# Designing an antibody Fv against a TIGR04540 family protein

The surface this binder covers is mostly helical, edged by loops, and mixes charged side chains with nonpolar ones. It belongs to a TIGR04540 family protein from Clostridiaceae, whose sequence here may be a single domain. All structures and binding effects below are computed rather than measured.

Target sequence: MRAVYRNPKELATCLKDIVDAHDDDLISYEKMEDRIMKLVEANKEAIYKEKNMSVKISNILGNKREEIINKVVQSKMKPEA

Starting Fv: VH: DVQLQESGPSLVKPSQTLSLTCSVTGDSVGEDLWSWIRKFPGNRLEYMGYVGIFGLADYNPSLKSRISITRDTSKNQYYLDLNSVTTEDTATYYCANLPLDYWGQGTLVTVSA VL: DIVLTQSPATLSVTPGNSVSLSCRASQSIDNSLHWYQQKSHESPRLLIKFASESVSGIPSRFSGSGSGTDFTLSINSVETEDFGMYFCQQDYTLPDTFGGGTKLEIK

Structure prediction before any mutation:
Amino acid sequence: MRAVYRNPKELATCLKDIVDAHDDDLISYEKMEDRIMKLVEANKEAIYKEKNMSVKISNILGNKREEIINKVVQSKMKPEA
Amino acid sequence: DVQLQESGPSLVKPSQTLSLTCSVTGDSVGEDLWSWIRKFPGNRLEYMGYVGIFGLADYNPSLKSRISITRDTSKNQYYLDLNSVTTEDTATYYCANLPLDYWGQGTLVTVSA
Amino acid sequence: DIVLTQSPATLSVTPGNSVSLSCRASQSIDNSLHWYQQKSHESPRLLIKFASESVSGIPSRFSGSGSGTDFTLSINSVETEDFGMYFCQQDYTLPDTFGGGTKLEIK
């Protein structure tokens, strides 16, 4: 898995694959969180527009995966510096 | 300099499984996402599906019951299996990366008795 | 599925003239529309991504415009090497879909 994906379809599909890998018991919840946060931190502006996930990313993920990713990000979000 | 090359039989009989290989150079199959597309006679293109980072695949719903896309990272290859083919599956088959900016040359597969 | 309708089906042009090819989506797809060229016996070649973004190695005479449902590929001063098929493709929602194509041919 690369750290940065310039194409939104590749980025969204990698996020989708991480969530689906956890749903299929291929990776632990902790591993899913770690992989999600690595992509979000390296691709933050492509995934989130202000407070919301970008529409392109959200459309590929679907509502359930978006909620899972948002929950992970909210639980791991750093305080304002 | 990513290059993709399809290989496999050019003739398949109805009811059999169509099996194709895509060989990739200039990129690692295990670190990216890879697609199959086909072009029917009459210039209609159809996106078939992809295989992703963890070896999981997702398919066009029109094919979901018949299609399997898999990979072998040690050979740097990924594969298409299309079961129970009919003459309507006659097409030129292309491998490509997920966003479709690198394409193979295509291979014509004819389904005929 | 999102239907992409390309028009005209065939476009005859004398080299040196400019043309515009249309692609219309059945629903809004923002800018998630991409243009491909396919010449006889070749694989598709990406010309324009995200409706209007240039692609490295593509001649500047190719340009794209539009958003939402109506998209245009423009070829300024058509050259003899430009004849062939042109397809639009969307990846806004799964499954990806393609237009039926426009054949660009010599007049």

HC and LC mark the binder's heavy and light chains, each numbered sequentially; residues without either label belong to the target. Each trial is compared with the parent sequence, the best design up to that point.

## Trial 1: HC D58N

Problem: Is any binding penalty predicted from HC D58N?

Solution: Yes, a penalty, so the parent sequence stays. HC Asp58, in CDR-H2, forms a salt bridge with Lys16, whereas asparagine only grazes that lysine. HC Tyr50 also loses its hydrogen bond to Asp17. The two side chains have similar shapes, so the missing negative charge is the likely cause.

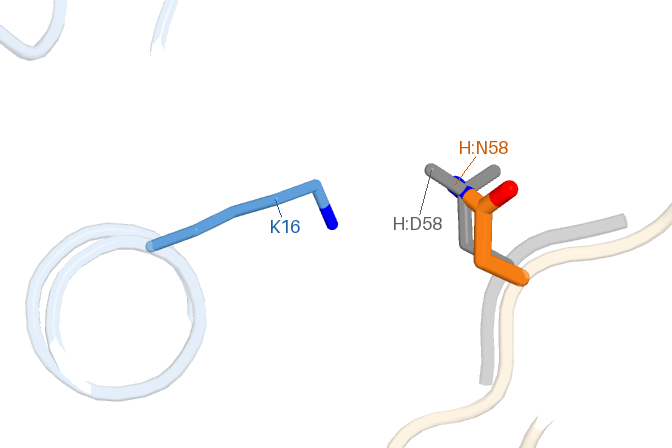
HC D58N beside Lys16, with the old side chain gray, the new one orange and target residues blue. The close-ups each come from a single predicted structure, whose polar contacts are dashed; the description keeps to bonds found in a majority of the models.

## Trial 2: HC I53R

Problem: Would HC I53R be expected to bind any differently from the parent sequence?

Solution: Yes, far more weakly, and it is dropped. HC Ile53, in CDR-H2, rests against Met1 and Cys14 while its backbone hydrogen-bonds to Asp17. With arginine, no reliable bound arrangement emerges. A long, charged side chain probably fits poorly between these nonpolar neighbors.

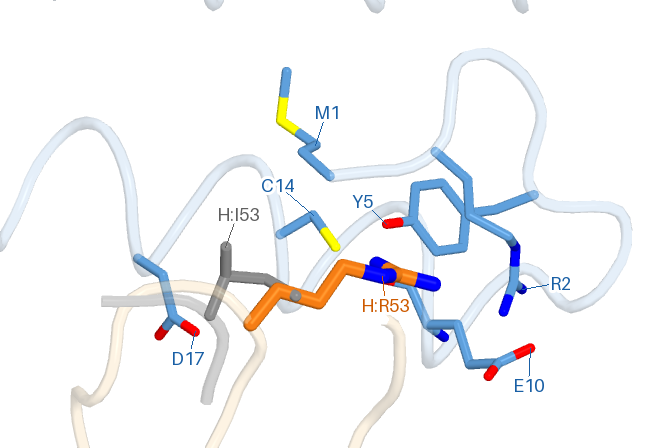
HC I53R overlaid on the parent's pose, near Met1, Cys14 and Asp17.

## Trial 3: HC I53L

Problem: Is HC I53L a gain, a loss or neutral for predicted binding?

Solution: A gain, and it joins the parent sequence. Leucine keeps isoleucine's contacts with Met1 and Cys14 and its backbone hydrogen bond, and also presses against Asp17. Nearby, HC Leu33 reaches Cys14 and HC Leu56 reaches Asp17. Moving the branch one carbon outward seems to let this patch fit more closely.

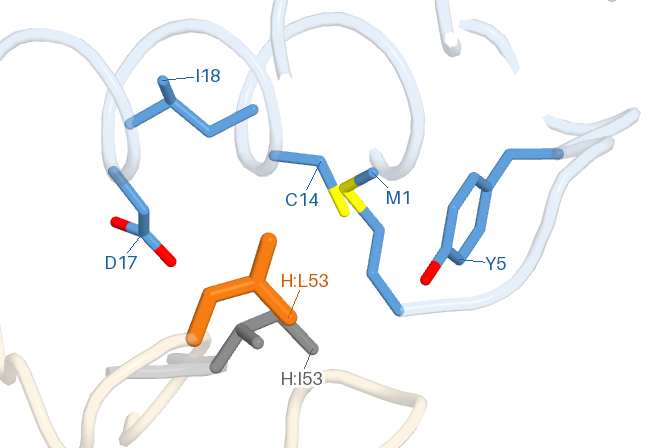
HC I53L with Met1, Cys14 and Asp17.

## Trial 4: HC Y50F

Problem: Would ordering HC Y50F give me a better predicted binder than I have now?

Solution: No, a far worse one, so the parent sequence stands. HC Tyr50, in CDR-H2, lies against Thr13 and hydrogen-bonds to Lys16 and Asp17. The phenylalanine variant has no convincing modelled complex. Only the hydroxyl is removed, which suggests that those hydrogen bonds help anchor the binder.

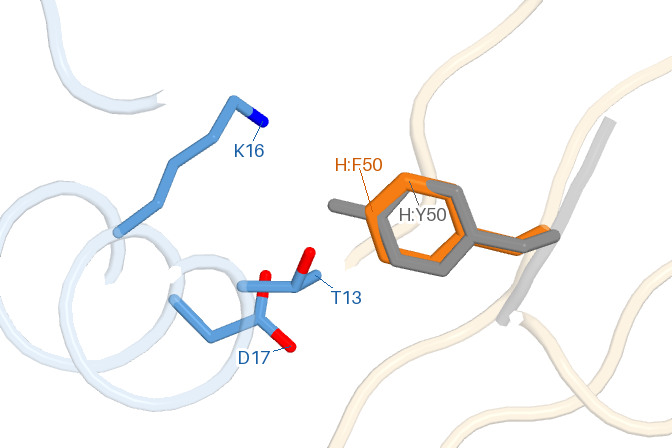
HC Y50F with Thr13, Lys16 and Asp17.

## Trial 5: HC E31D/LC Y92M

Problem: Does HC E31D/LC Y92M carry any computed binding penalty?

Solution: None; it is a bonus, and both substitutions are carried forward. In CDR-H1, HC Glu31 leans on Met1, while the shorter aspartate hydrogen-bonds to Met1's backbone; both make a backbone hydrogen bond to Tyr5.

In CDR-L3, LC Tyr92 touches Asn59, whereas flexible methionine lies along Lys56 and bonds to Asn59 through its backbone. Lys56 also picks up a hydrogen bond from LC Ser32 and a salt bridge from LC Asp91. A better hold on this lysine may help, but neither substitution can be credited alone.

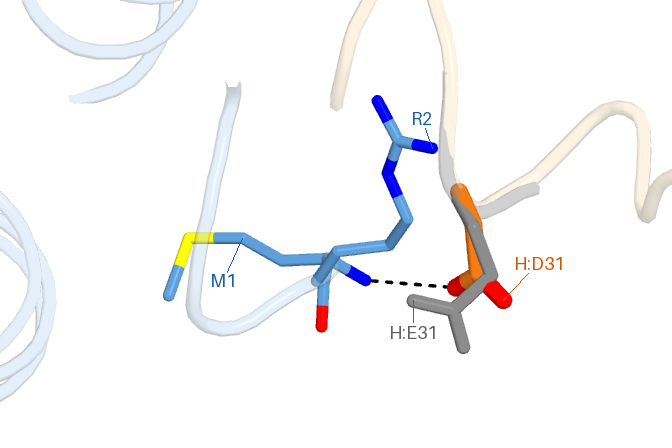
HC E31D with Met1 and Arg2.

## Trial 6: HC D32W/D101E

Problem: Would HC D32W/D101E change how strongly the binder is predicted to hold the target?

Solution: Yes, it binds far more weakly in the model, and neither substitution is kept. HC Asp32, in CDR-H1, forms a salt bridge with Arg2 despite sitting near the like-charged Glu10. Tryptophan touches both but cannot pair charges, although HC Asp27 now bridges to Arg2. In CDR-H3, HC Asp101 has no lasting target contact, and glutamate only brushes Asn7. This trial alone cannot divide the blame.

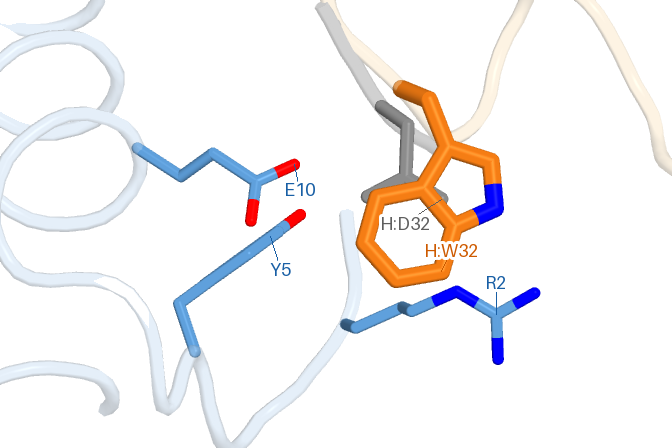
HC D32W, from the paired substitution, with Arg2, Tyr5 and Glu10.

## Trial 7: HC D32W

Problem: On its own, does HC D32W count as a gain, a loss or neutral for modelled binding?

Solution: A loss, leaving the parent sequence unchanged. The indole ring lies against Arg2, Tyr5 and Glu10, but the salt bridge is gone, as is the contact between HC Phe54 and Arg35. The charge pair apparently outweighs both the added packing and any relief from repulsion by Glu10. The steeper drop in trial 6 suggests that HC D101E adds harm, at least alongside tryptophan.

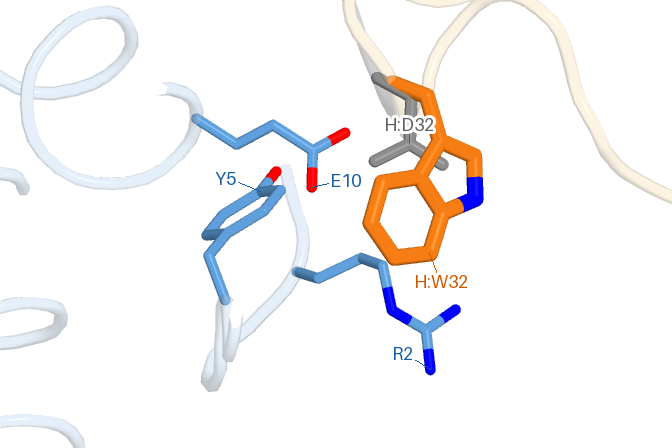
HC D32W with Arg2, Tyr5 and Glu10.

## Trial 8: HC Y50V

Problem: If I ordered HC Y50V, should I expect a better binder?

Solution: No, a worse one is predicted, and tyrosine stays. Valine makes no sustained target contact, giving up the packing on Thr13 and the hydrogen bonds to Lys16 and Asp17. Like phenylalanine, it lacks a hydroxyl, consistent with that group mattering. The contacts do not explain why valine costs less than phenylalanine.

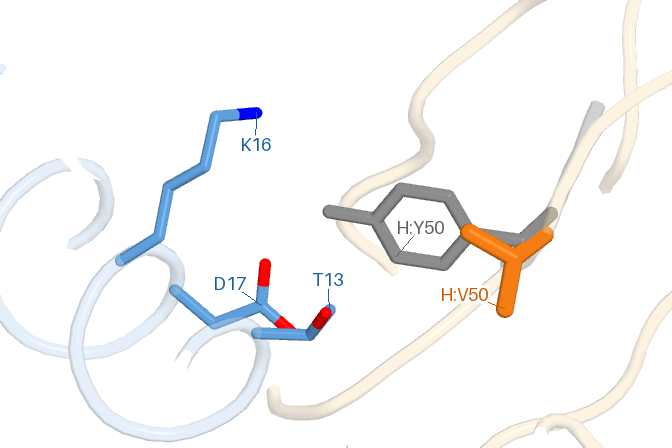
HC Y50V with Thr13, Lys16 and Asp17.

## Trial 9: HC L53R/LC M92S

Problem: Is there a predicted binding penalty for HC L53R/LC M92S?

Solution: Yes, a large one, and the pair is discarded. In the parent sequence, HC Leu53 nestles against Met1, Cys14 and Asp17, and LC Met92 lies along Lys56. The variant cannot be placed on the target with confidence. Given trial 2, arginine may be enough to explain this, leaving serine's effect unknown.

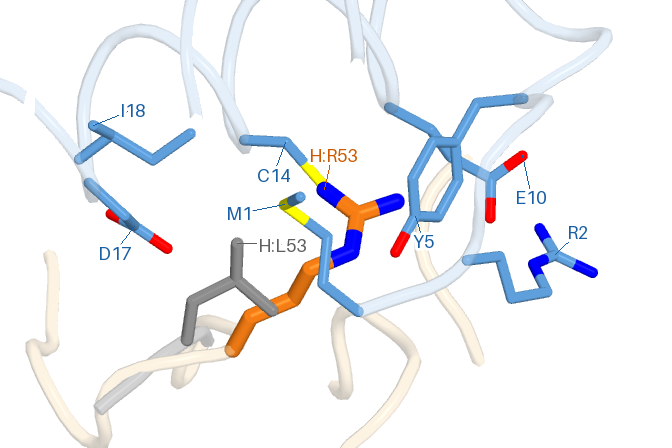
HC L53R overlaid on the parent's pose, near Met1, Cys14, Asp17 and Ile18.

## Trial 10: HC F54S

Problem: Would HC F54S alter the computed strength of binding?

Solution: Yes, it makes it far weaker, so phenylalanine remains. HC Phe54, in CDR-H2, spreads its ring across Asp17, Ile18, Ala21, Ile27 and Arg35. The serine variant yields no trustworthy binding geometry. A small polar side chain presumably cannot cover this largely hydrophobic patch.

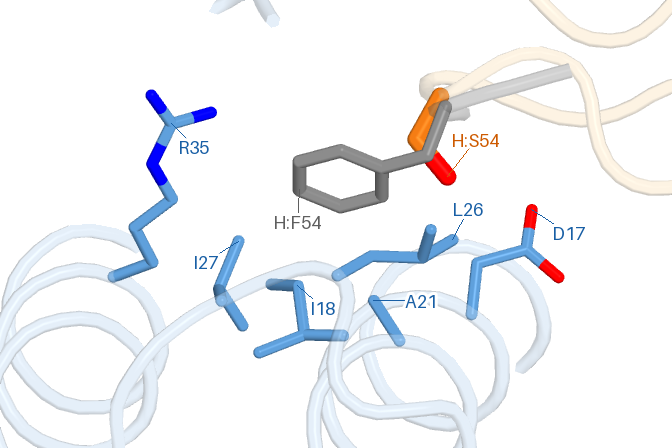
HC F54S overlaid on the parent's pose, near Ile18, Ala21, Ile27 and Arg35.

## Trial 11: HC G52T

Problem: Should HC G52T be labelled gain, loss or neutral for predicted binding?

Solution: A large loss, and it is set aside. HC Gly52, in CDR-H2, only skims Asp17, yet with threonine the model finds no dependable docking. A branched side chain may crowd Asp17 or distort the loop that presents HC Leu53 and HC Phe54.

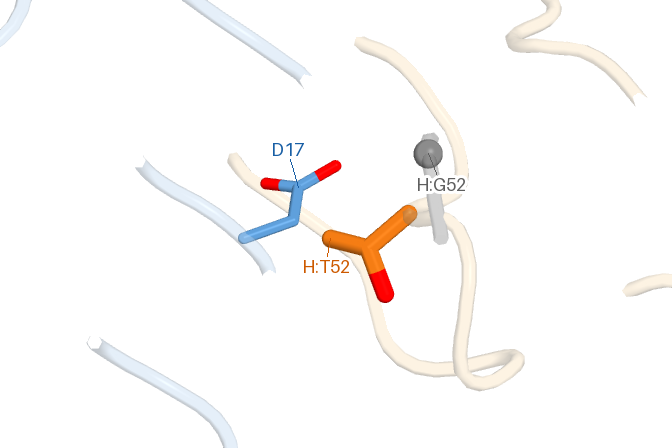
HC G52T beside Asp17.

## Trial 12: HC L98I

Problem: Would an order for HC L98I bring me a better predicted binder?

Solution: No, a roughly equivalent one, so the parent sequence is retained. HC Leu98, in CDR-H3, sits against Lys9, Glu10 and Thr13, with a backbone hydrogen bond to Lys9. Isoleucine meets these residues only lightly. New contacts from HC Tyr50 to Asp17 and LC Met92 to Val55 may compensate.

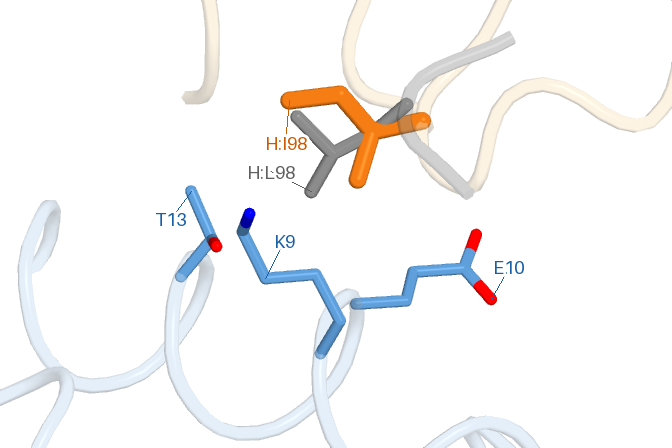
HC L98I with Lys9, Glu10 and Thr13.

## Trial 13: LC P95L

Problem: Does the model show any binding penalty from LC P95L?

Solution: None; it is a bonus, and the variant becomes the parent sequence. Neither proline nor leucine at this CDR-L3 position contacts the target consistently. However, the backbones of LC Thr93 and LC Leu94 now hydrogen-bond to Lys9, while HC Leu98 gives up its own bond to that lysine. HC Tyr50 also packs against Asp17. Removing proline's rigid ring plausibly lets the loop settle around Lys9.

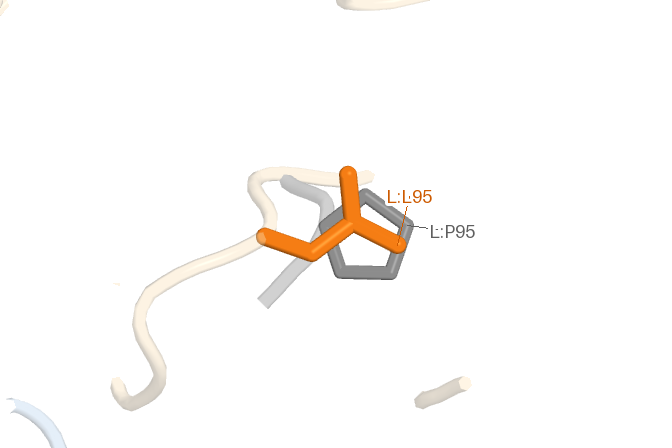
LC P95L, with no target residue close enough to draw.

## Trial 14: HC L98F

Problem: Is HC L98F expected to bind any differently from the parent sequence?

Solution: No, essentially no differently, and leucine stays. HC Leu98 now touches Lys9 and Thr13; phenylalanine touches both and adds Glu10. Further contacts appear, including LC Phe50 with Asn7, without a net benefit. Together with trial 12, this suggests a position tolerant of different hydrophobic shapes.

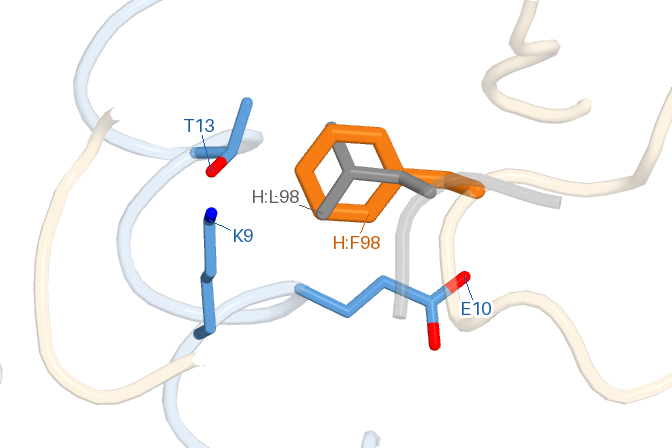
HC L98F with Lys9, Glu10 and Thr13.

## Trial 15: HC L33V/LC S32R

Problem: For computed binding, is HC L33V/LC S32R a gain, a loss or neutral?

Solution: A large loss, so neither substitution is adopted. HC Leu33, in CDR-H1, covers Thr13 and Cys14, but the shorter valine reaches only Thr13. In CDR-L1, LC Ser32 hydrogen-bonds to Lys56, whereas arginine merely grazes Pro8, Lys9 and Lys56. HC Tyr50 and HC Leu53 also lose contacts with Asp17. Poorer packing and a positive charge near lysines could each contribute; their effects are not separated.

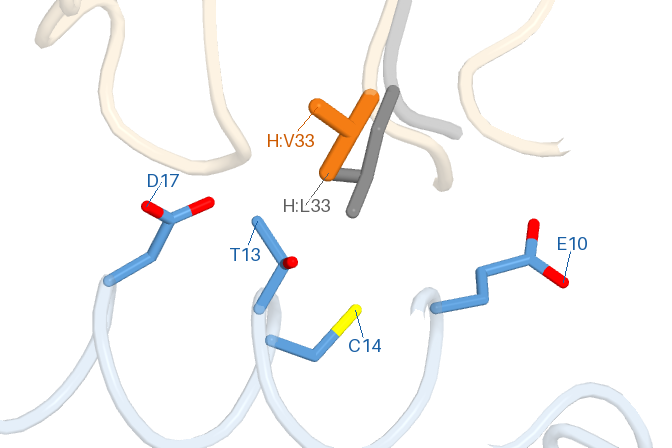
HC L33V with Glu10, Thr13, Cys14 and Asp17.

## What this target wants from a binder

The best design overall comes from trial 13 and carries HC E31D/I53L with LC Y92M/P95L. It is predicted to bind far better than the starting Fv, through a confidently modelled interface.

Final Fv: VH: DVQLQESGPSLVKPSQTLSLTCSVTGDSVGDDLWSWIRKFPGNRLEYMGYVGLFGLADYNPSLKSRISITRDTSKNQYYLDLNSVTTEDTATYYCANLPLDYWGQGTLVTVSA VL: DIVLTQSPATLSVTPGNSVSLSCRASQSIDNSLHWYQQKSHESPRLLIKFASESVSGIPSRFSGSGSGTDFTLSINSVETEDFGMYFCQQDMTLLDTFGGGTKLEIK

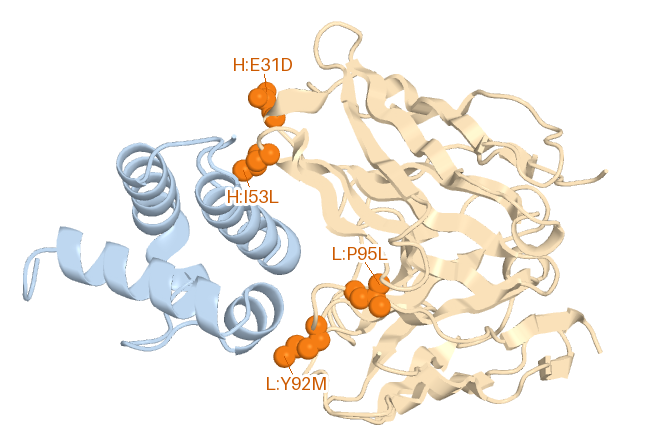
The final complex, with the target pale blue, the binder pale orange and the side chains that differ from the start as orange spheres.

The predictions favor a closely fitted CDR-H2: glycine at HC 52, leucine at HC 53 against Met1 and Cys14, and phenylalanine at HC 54 over Ile18, Ala21 and Ile27. HC Tyr50 supplies a hydroxyl for Lys16 and Asp17, and HC Leu33 and HC Leu56 extend the packing. HC 98 accepts leucine, isoleucine or phenylalanine.

Around that core, the models favor aspartate at HC 32 facing Arg2 and at HC 58 facing Lys16. LC Asp91 and LC Asp96 likewise pair with Lys56 and Lys9, though neither is varied here. Leucine rather than proline at LC 95 appears to help CDR-L3 offer its backbone to Lys9, while HC Asp31 and LC Met92 are supported only as a pair.

The predictions argue against neutralizing HC Asp32 or HC Asp58, removing the HC Tyr50 hydroxyl, adding bulk at HC 52, placing arginine at HC 53, shrinking HC Phe54 to serine, or combining HC Val33 with LC Arg32.